# Tuning a minibinder against an archaeal SUI1 homolog

The starting design is a 92-residue minibinder that lays its first helix across the target's sheet and pairs its third strand with the sheet's edge. The target is the protein translation factor SUI1 homolog from Nitrososphaeria.

Target sequence: MLKRLDEDDVKITVQLDVIKRGKRVTTIKGFTNEEQIASTAHELKKSIGTGGTYKNGIIVLQGDHRSKVTDFLLSKGFDKDAIEVI

Starting design: DKLLRRLLDFFYFMIDILGLDDFDDVDFNEDDFDLDNEKDFDKLIEQIIKLAKKLGAKKVDVKKDKDGNLEIEIILNLDGEEIEFWFWYDPQ

In silico complex, binder last:
């Protein structure tokens, strides 16, 4: 019998990346619902007050905001086991 | 962090995200900007707008209010993909 793969298979990655000139960014990916991604991007823009971009289901924020993003995702009901902070 | 530094970082961020390492139409040298000079702020805003328009931006919105807040929103459609950039600065 096939197992149903739903909410337990969703992993959101919150990752620190370094771009050119040594600048740090926070990359958030792994969303499968486009409406959820768009909503998340809008709320993060207001909450963190930094520069950023949204492209192809990936959110990139200027600076290292992994803690704030993680706290935000937890407040929205994401299971901490579904969030991978790198 | 001064507004000009943050805005300069945002300009480079756009270039890196878009893969425009050698964008020859924008002759840009960080050393030409004085972080204390208000006129250099306008120059950098113009460079950001120029880049967005050259890439065919569907929206380029720059809002300054009386309290010194600055918001930038840019929406591009590149290769059938919508890309949004935003910038926010609160001088508090």
């Amino acid at each position: 019998m096939l197992k149903r793969l739903d909410e337990d298979d969703v992993k959101i990655t919150v990752q620190l990346d370094v771009i050119k000139r040594g600048k740090r960014v926070t990359t958030i990916k792994g969303f499968t619902n486009e409406e959820q991604i768009a909503s998340t991007a809008h709320e993060l823009k207001k909450s963190i007050g930094t520069g950023g971009t949204y492209k192809n289901g990936i959110i990139v924020l200027q600076g290292d905001h992994r803690s704030k993003v993680t706290d935000f995702l937890l407040s929205k009901g994401f299971d901490k086991d579904a969030i991978e902070v790198i | 962090d001064k507004l000009l530094r943050r805005l300069l970082d945002f300009f480079y961020f756009m270039i890196d995200i878009l893969g425009l390492d050698d964008f020859d139409d924008v002759d840009f040298n960080e050393d030409d900007f004085d972080l204390d000079n208000e006129k250099d702020f306008d120059k950098l805003i113009e460079q950001i707008i120029k880049l967005a328009k050259k890439l065919g931006a569907k929206k380029v919105d720059v809002k300054k209010d009386k309290d010194g807040n600055l918001e930038i929103e840019i929406i591009l459609n590149l290769d059938g993909e919508e890309i949004e950039f935003w910038f926010w600065y609160d001088p508090q």

On the binder's helix, F13 nestles among target V25, G52, T53, V60 and Q62. On its strand, W86 sits between the target's sheet and helical residue K45. All structures and outcomes here come from computed models of the interface, not from measurements.

## Step 1

Q: Does the D1->S + W86->F + W88->Y variant represent an improvement in predicted binding?

A: Yes, an improvement, and it becomes the current lead. F86 gives up tryptophan's hydrogen bond to target T50 but reaches target A41. Y88 moves from target G49 to K45 and K46, pairing its backbone with target T50, while R6 gains a bond to target G49. Position 1 makes no lasting contact, so the smaller rings probably explain the gain.

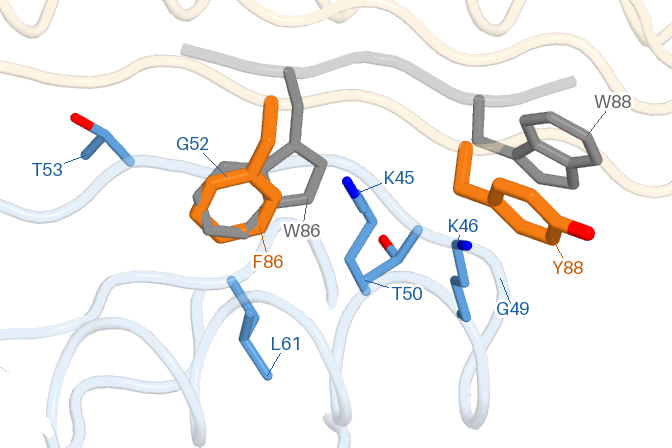
W86->F and W88->Y near target K45, K46 and T50, with old side chains gray, new ones orange and target residues blue. Here and below, any dashes link polar atoms that lie close in one sampled model; the text goes by what most predictions agree on, which may be fewer bonds.

## Step 2

Q: Is predicted binding worse or better with F10->V + D21->F + F87->E?

A: Much worse. F21 trades a salt bridge with target K20 for contact with target K55, and V10 falls out of reach. E87 bonds to the backbone of target G51, but placing a charge there may be costly.

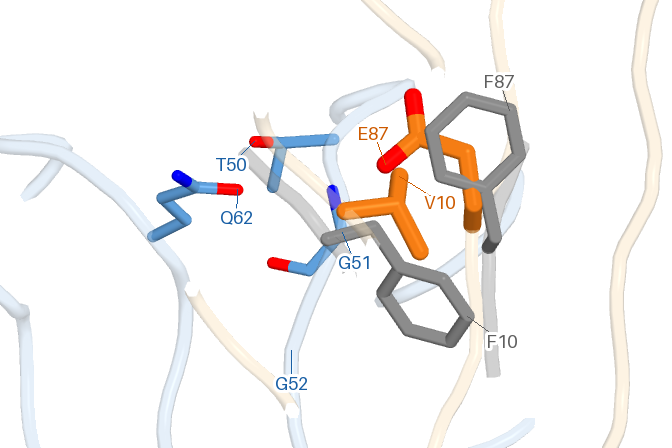
F87->E and F10->V beside target T50, G51, G52 and Q62.

## Step 3

Q: Is modelled binding gained or reduced with D9->E + F10->E + I83->T?

A: Sharply reduced. E9 keeps aspartate's charge yet loses the salt bridge to target K23 and the hydrogen bond to target Q62, suggesting that length matters. T83 still meets target K55, but the binder's strand loses bonds to target T50 and T53.

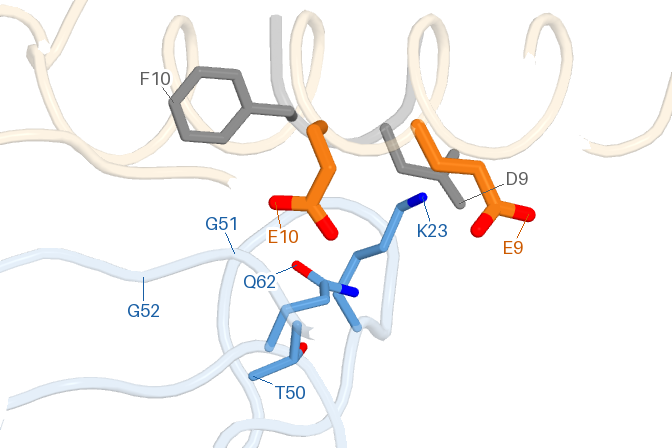
F10->E and D9->E with target K23, G51 and Q62.

## Step 4

Q: If we introduce R6->L + D16->Q + E73->T, should we expect the binder to improve?

A: No, expect a decline. Leucine cannot replace R6's hydrogen bond to the backbone of target G49, a plausible cause. Q16 preserves the bond to target K20, and T73 gives up only a glancing contact with target H42.

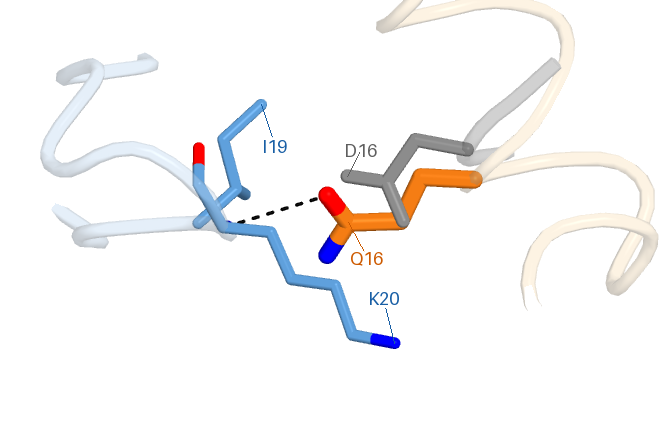
D16->Q next to target I19 and K20.

## Step 5

Q: Does R6->H + F13->I + F86->N represent an improvement in predicted binding?

A: No, a large regression, with no reliable placement of the binder. The rings of F13 and F86 both lie against target G52 and T53 in the current lead, so removing them probably unseats helix and strand together.

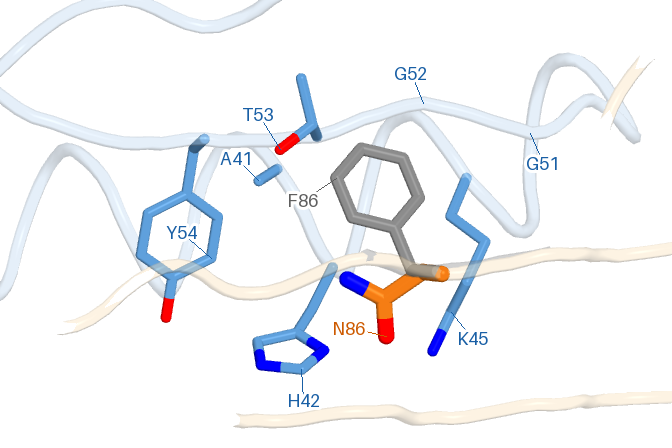
F86->N laid onto the earlier design's pose, near target A41, K45 and G52.

## Step 6

Q: Is computed binding worse or better with F10->Y + E84->L + F86->Y?

A: Far worse. Y86 keeps target K45 and its backbone pairing but loses its fit against target A41, G51, T53 and L61, as though the niche cannot accommodate a hydroxyl. L84 no longer rests against target Y54. Closer contact between Y10 and target Q62 does not compensate.

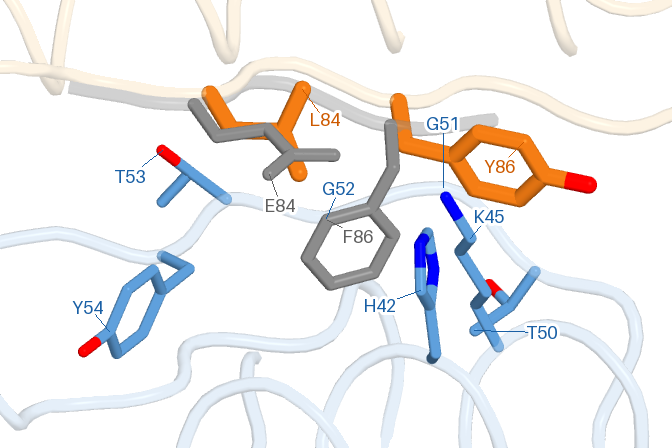
F86->Y and E84->L with target K45, G52 and Y54.

## Step 7

Q: Is predicted binding gained or reduced with R6->K + F10->I + E84->Q?

A: Greatly reduced. K6 bonds to target Q62 instead of G49, while D9 loses its bond to target Q62 and Y88 lets go of target K46 and T50. Q84 retains its backbone bonds, so the damage may lie nearer the strand's end.

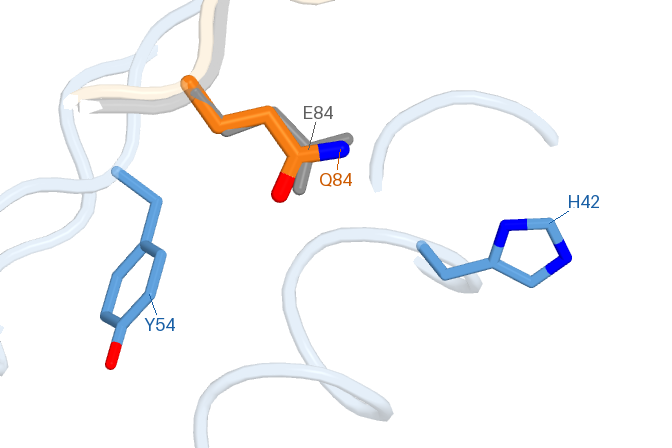
E84->Q beside target H42 and Y54.

## Step 8

Q: If we introduce F10->T + D16->R + F85->E, should we expect improvement?

A: No, expect a steep decline; the model finds no convincing pose. R16 would bring positive charge toward target K20 and R21, and E85 replaces a ring covering target T53 with an acid. Either could be disruptive.

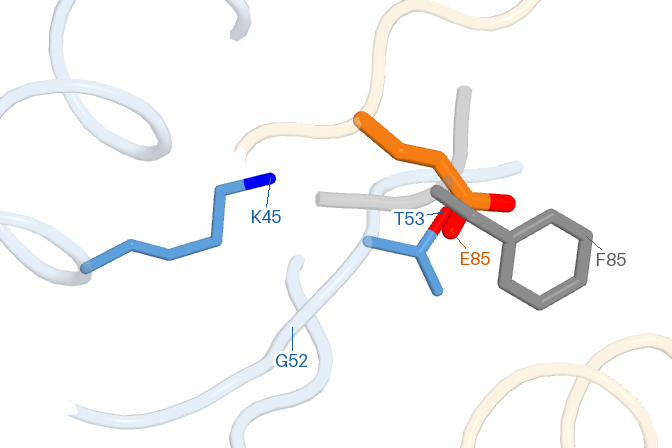
F85->E near target K45, G52 and T53.

## Step 9

Q: Does F10->A + E82->Q + I83->A represent an improvement in modelled binding?

A: No, a major regression. The mutated positions change their contacts little, with A83 still against target K55, though D9 loses its salt bridge to target K23. Trimming bulky hydrophobic residues may weaken the binder's own packing.

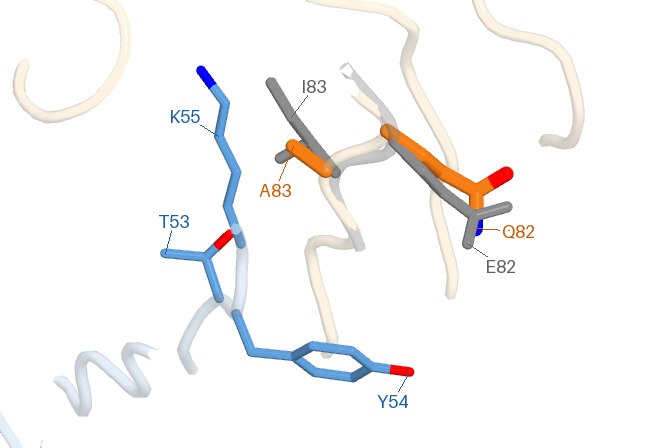
I83->A and E82->Q along target T53, Y54 and K55.

## Step 10

Q: Is predicted binding worse or better with F13->I + D21->Q + I83->L?

A: Much worse. I13 reaches target I19 but leaves target G52, T53 and V60, suggesting that a branched chain covers this surface less well than a flat ring. Neutral Q21 also forfeits the salt bridge to target K20.

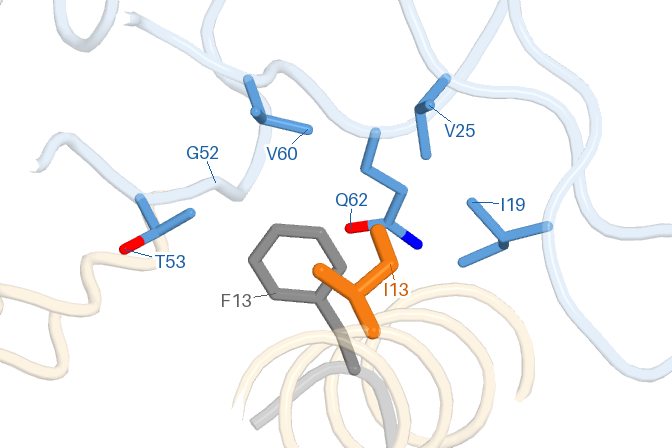
F13->I among target I19, V25, V60 and Q62.

## Step 11

Q: Is computed binding gained or reduced with F33->I + V62->I + E84->H?

A: Gained, and all three mutations join the current lead. H84 keeps glutamate's backbone bonds to target T53 and Y54 and adds a hydrogen bond to that tyrosine. This is the likeliest benefit, although binder positions 33 and 62, which make no stable target contact, could help through the fold.

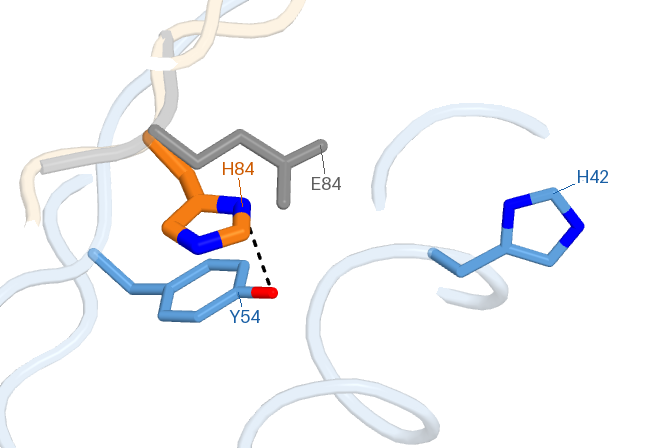
E84->H beside target H42 and Y54.

## Step 12

Q: If we introduce D16->W + F85->S + F87->D, should we expect the binder to improve?

A: No, expect a large decline. W16 touches target I19 and K20 but sacrifices the salt bridge that D16 now makes with target R21. Small S85 only grazes target T53. These losses apparently outweigh D87's new hydrogen bond to target G51.

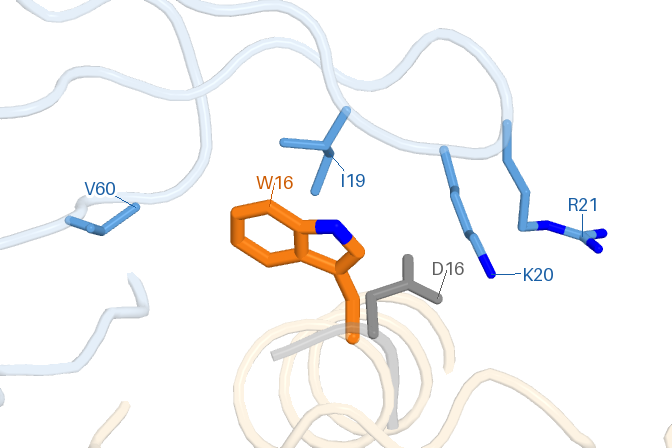
D16->W with target I19, K20 and R21.

## Step 13

Q: Does F13->W + D21->L + E73->R represent an improvement in predicted binding?

A: No, a severe regression. W13 keeps the old ring's partners and adds a hydrogen bond to target T53, though I17 and H84 lose contacts there. Charge probably matters too: L21 drops the salt bridge to target K20, and R73 turns attraction to target K45 into repulsion.

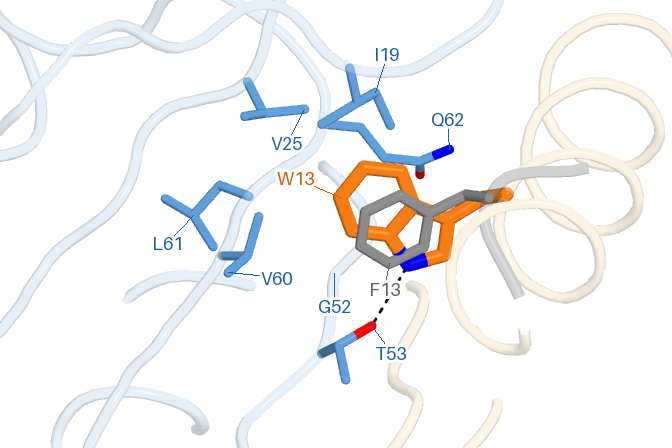
F13->W among target V25, T53, V60 and Q62.

## Step 14

Q: Is modelled binding worse or better with E81->R + I83->L + F85->W?

A: Far worse. Each position keeps its partner (target N56, K55 and T53, respectively), so direct contacts explain little. Elsewhere, I17 leaves target T53 and Y88 unpairs from target T50, perhaps because the larger W85 crowds the interface.

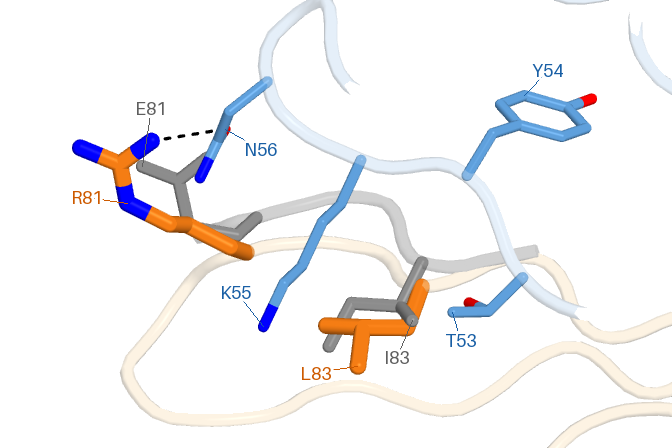
I83->L and E81->R near target K55 and N56.

## Step 15

Q: Is predicted binding gained or reduced with R6->Q + Y12->F + F13->Q?

A: Heavily reduced. Polar Q13 holds only target Q62, abandoning the hydrophobic patch of target I19, V25 and V60, which is probably the main cost. Q6 loses the bond to target G49, while F12 still leans on target R21.

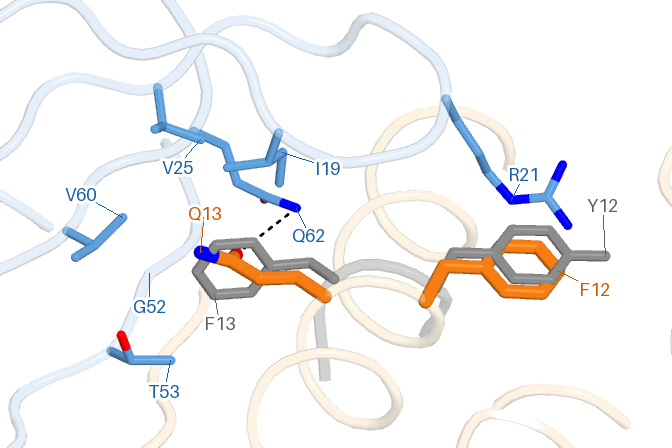
F13->Q and Y12->F with target R21, V25, V60 and Q62.

## Step 16

Q: If we introduce R6->N + F13->H + F86->K, should we expect improvement?

A: No, expect a sharp decline, with no trustworthy bound arrangement. H13 makes a hydrophobic anchor more polar, and K86 would put positive charge in the niche beside target K45. Both seem poorly matched to their surroundings.

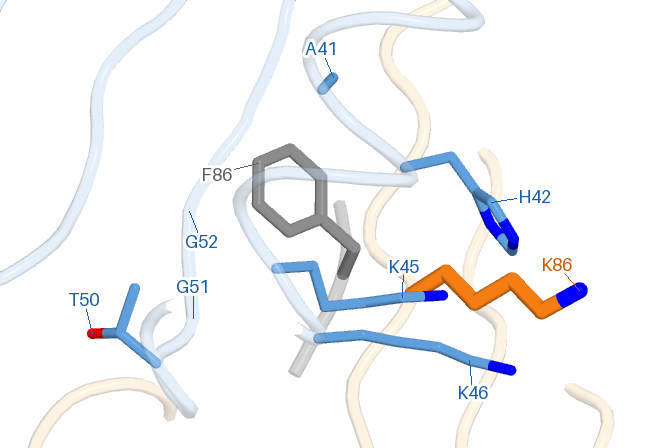
F86->K laid onto the earlier design's pose, near target A41, K45 and G52.

## Step 17

Q: Does Y12->F + E71->V + H84->L represent an improvement in computed binding?

A: No, a regression. V71 loses a salt bridge to target K45, and L84 keeps the strand pairing but lacks histidine's extra bond to target Y54. F12 stays against target R21, so the lost polar links are the likelier cause.

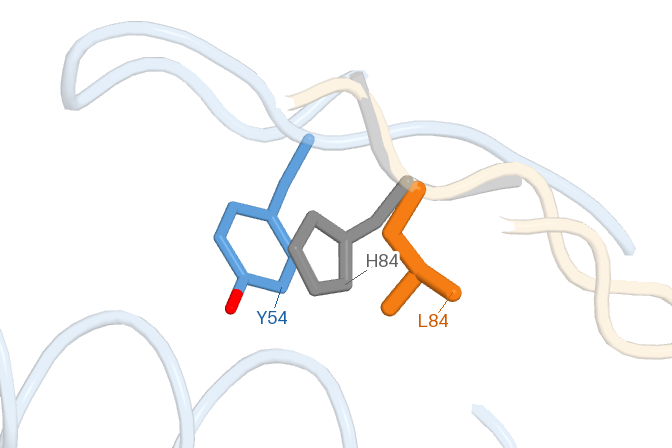
H84->L against target Y54.

## Step 18

Q: Is predicted binding worse or better with E71->W + F87->M + Y88->E?

A: Worse. W71 gives up the salt bridge to target K45, M87 only brushes target G51, and E88 loses both target K46 and the backbone pairing with target T50. The end of the strand appears to loosen.

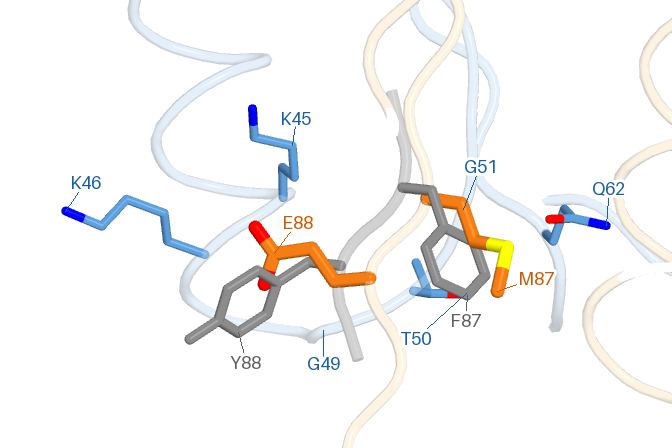
Y88->E and F87->M near target K45, K46, T50 and G51.

## Step 19

Q: Is modelled binding gained or reduced with I83->V + F86->Y + Y88->K?

A: Strongly reduced. As in step 6, Y86 loses most of phenylalanine's snug fit. K88 retreats from target K45 and K46 to G49, plausibly through charge repulsion, and E71's salt bridge to target K45 disappears. V83 still meets target K55.

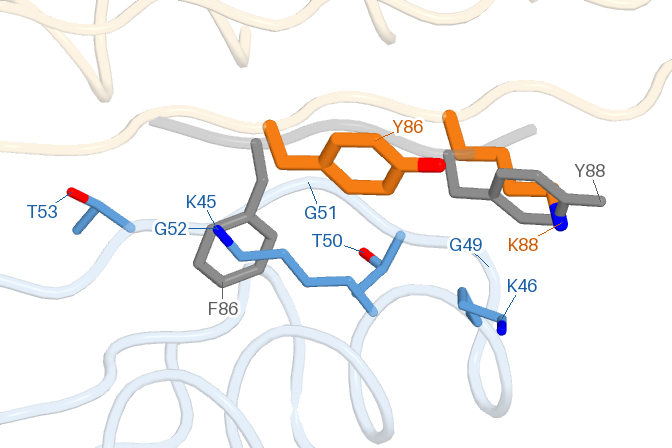
F86->Y and Y88->K with target K45, K46, G49 and G52.

## What this target wants

The best design by prediction comes from step 11 and carries D1->S + F33->I + V62->I + E84->H + W86->F + W88->Y. Its interface is modelled with confidence.

Final design: SKLLRRLLDFFYFMIDILGLDDFDDVDFNEDDIDLDNEKDFDKLIEQIIKLAKKLGAKKVDIKKDKDGNLEIEIILNLDGEEIHFFFYYDPQ

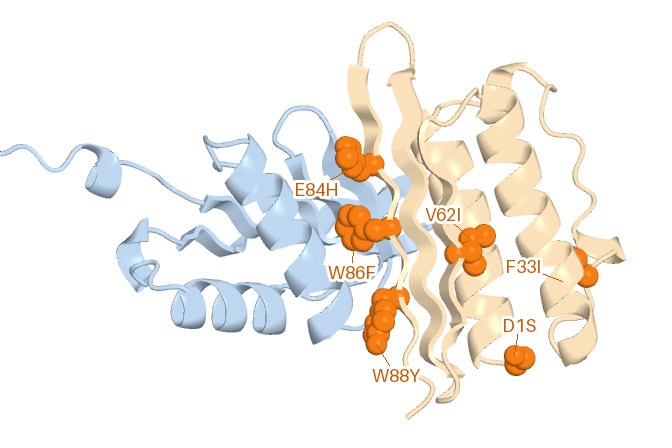
The whole final complex, with the target pale blue, the binder pale orange and side chains that differ from the start as orange spheres.

Because the mutations come in groups, preferences at single positions are inferences. The predictions favor a binder strand paired with target T50, G52 and Y54 through Y88, F86 and H84, with histidine adding its own hydrogen bond. They favor phenylalanine at both anchors: position 13 over target I19, V25 and V60, and position 86 beside target A41, K45 and L61. I83 and F85 add hydrophobic support. Every variant replacing F10 also fares much worse, despite its light target contact.

Around this core, the predictions favor acids facing the target's basic residues: D9 with target K23, D16 with target R21, D21 with target K20, and E71 and E73 with target K45. R6 supplies a hydrogen bond to the backbone of target G49. They argue against polar or branched replacements at 13, tyrosine or polar residues at 86, removal of those acids, and positive charge near target K45.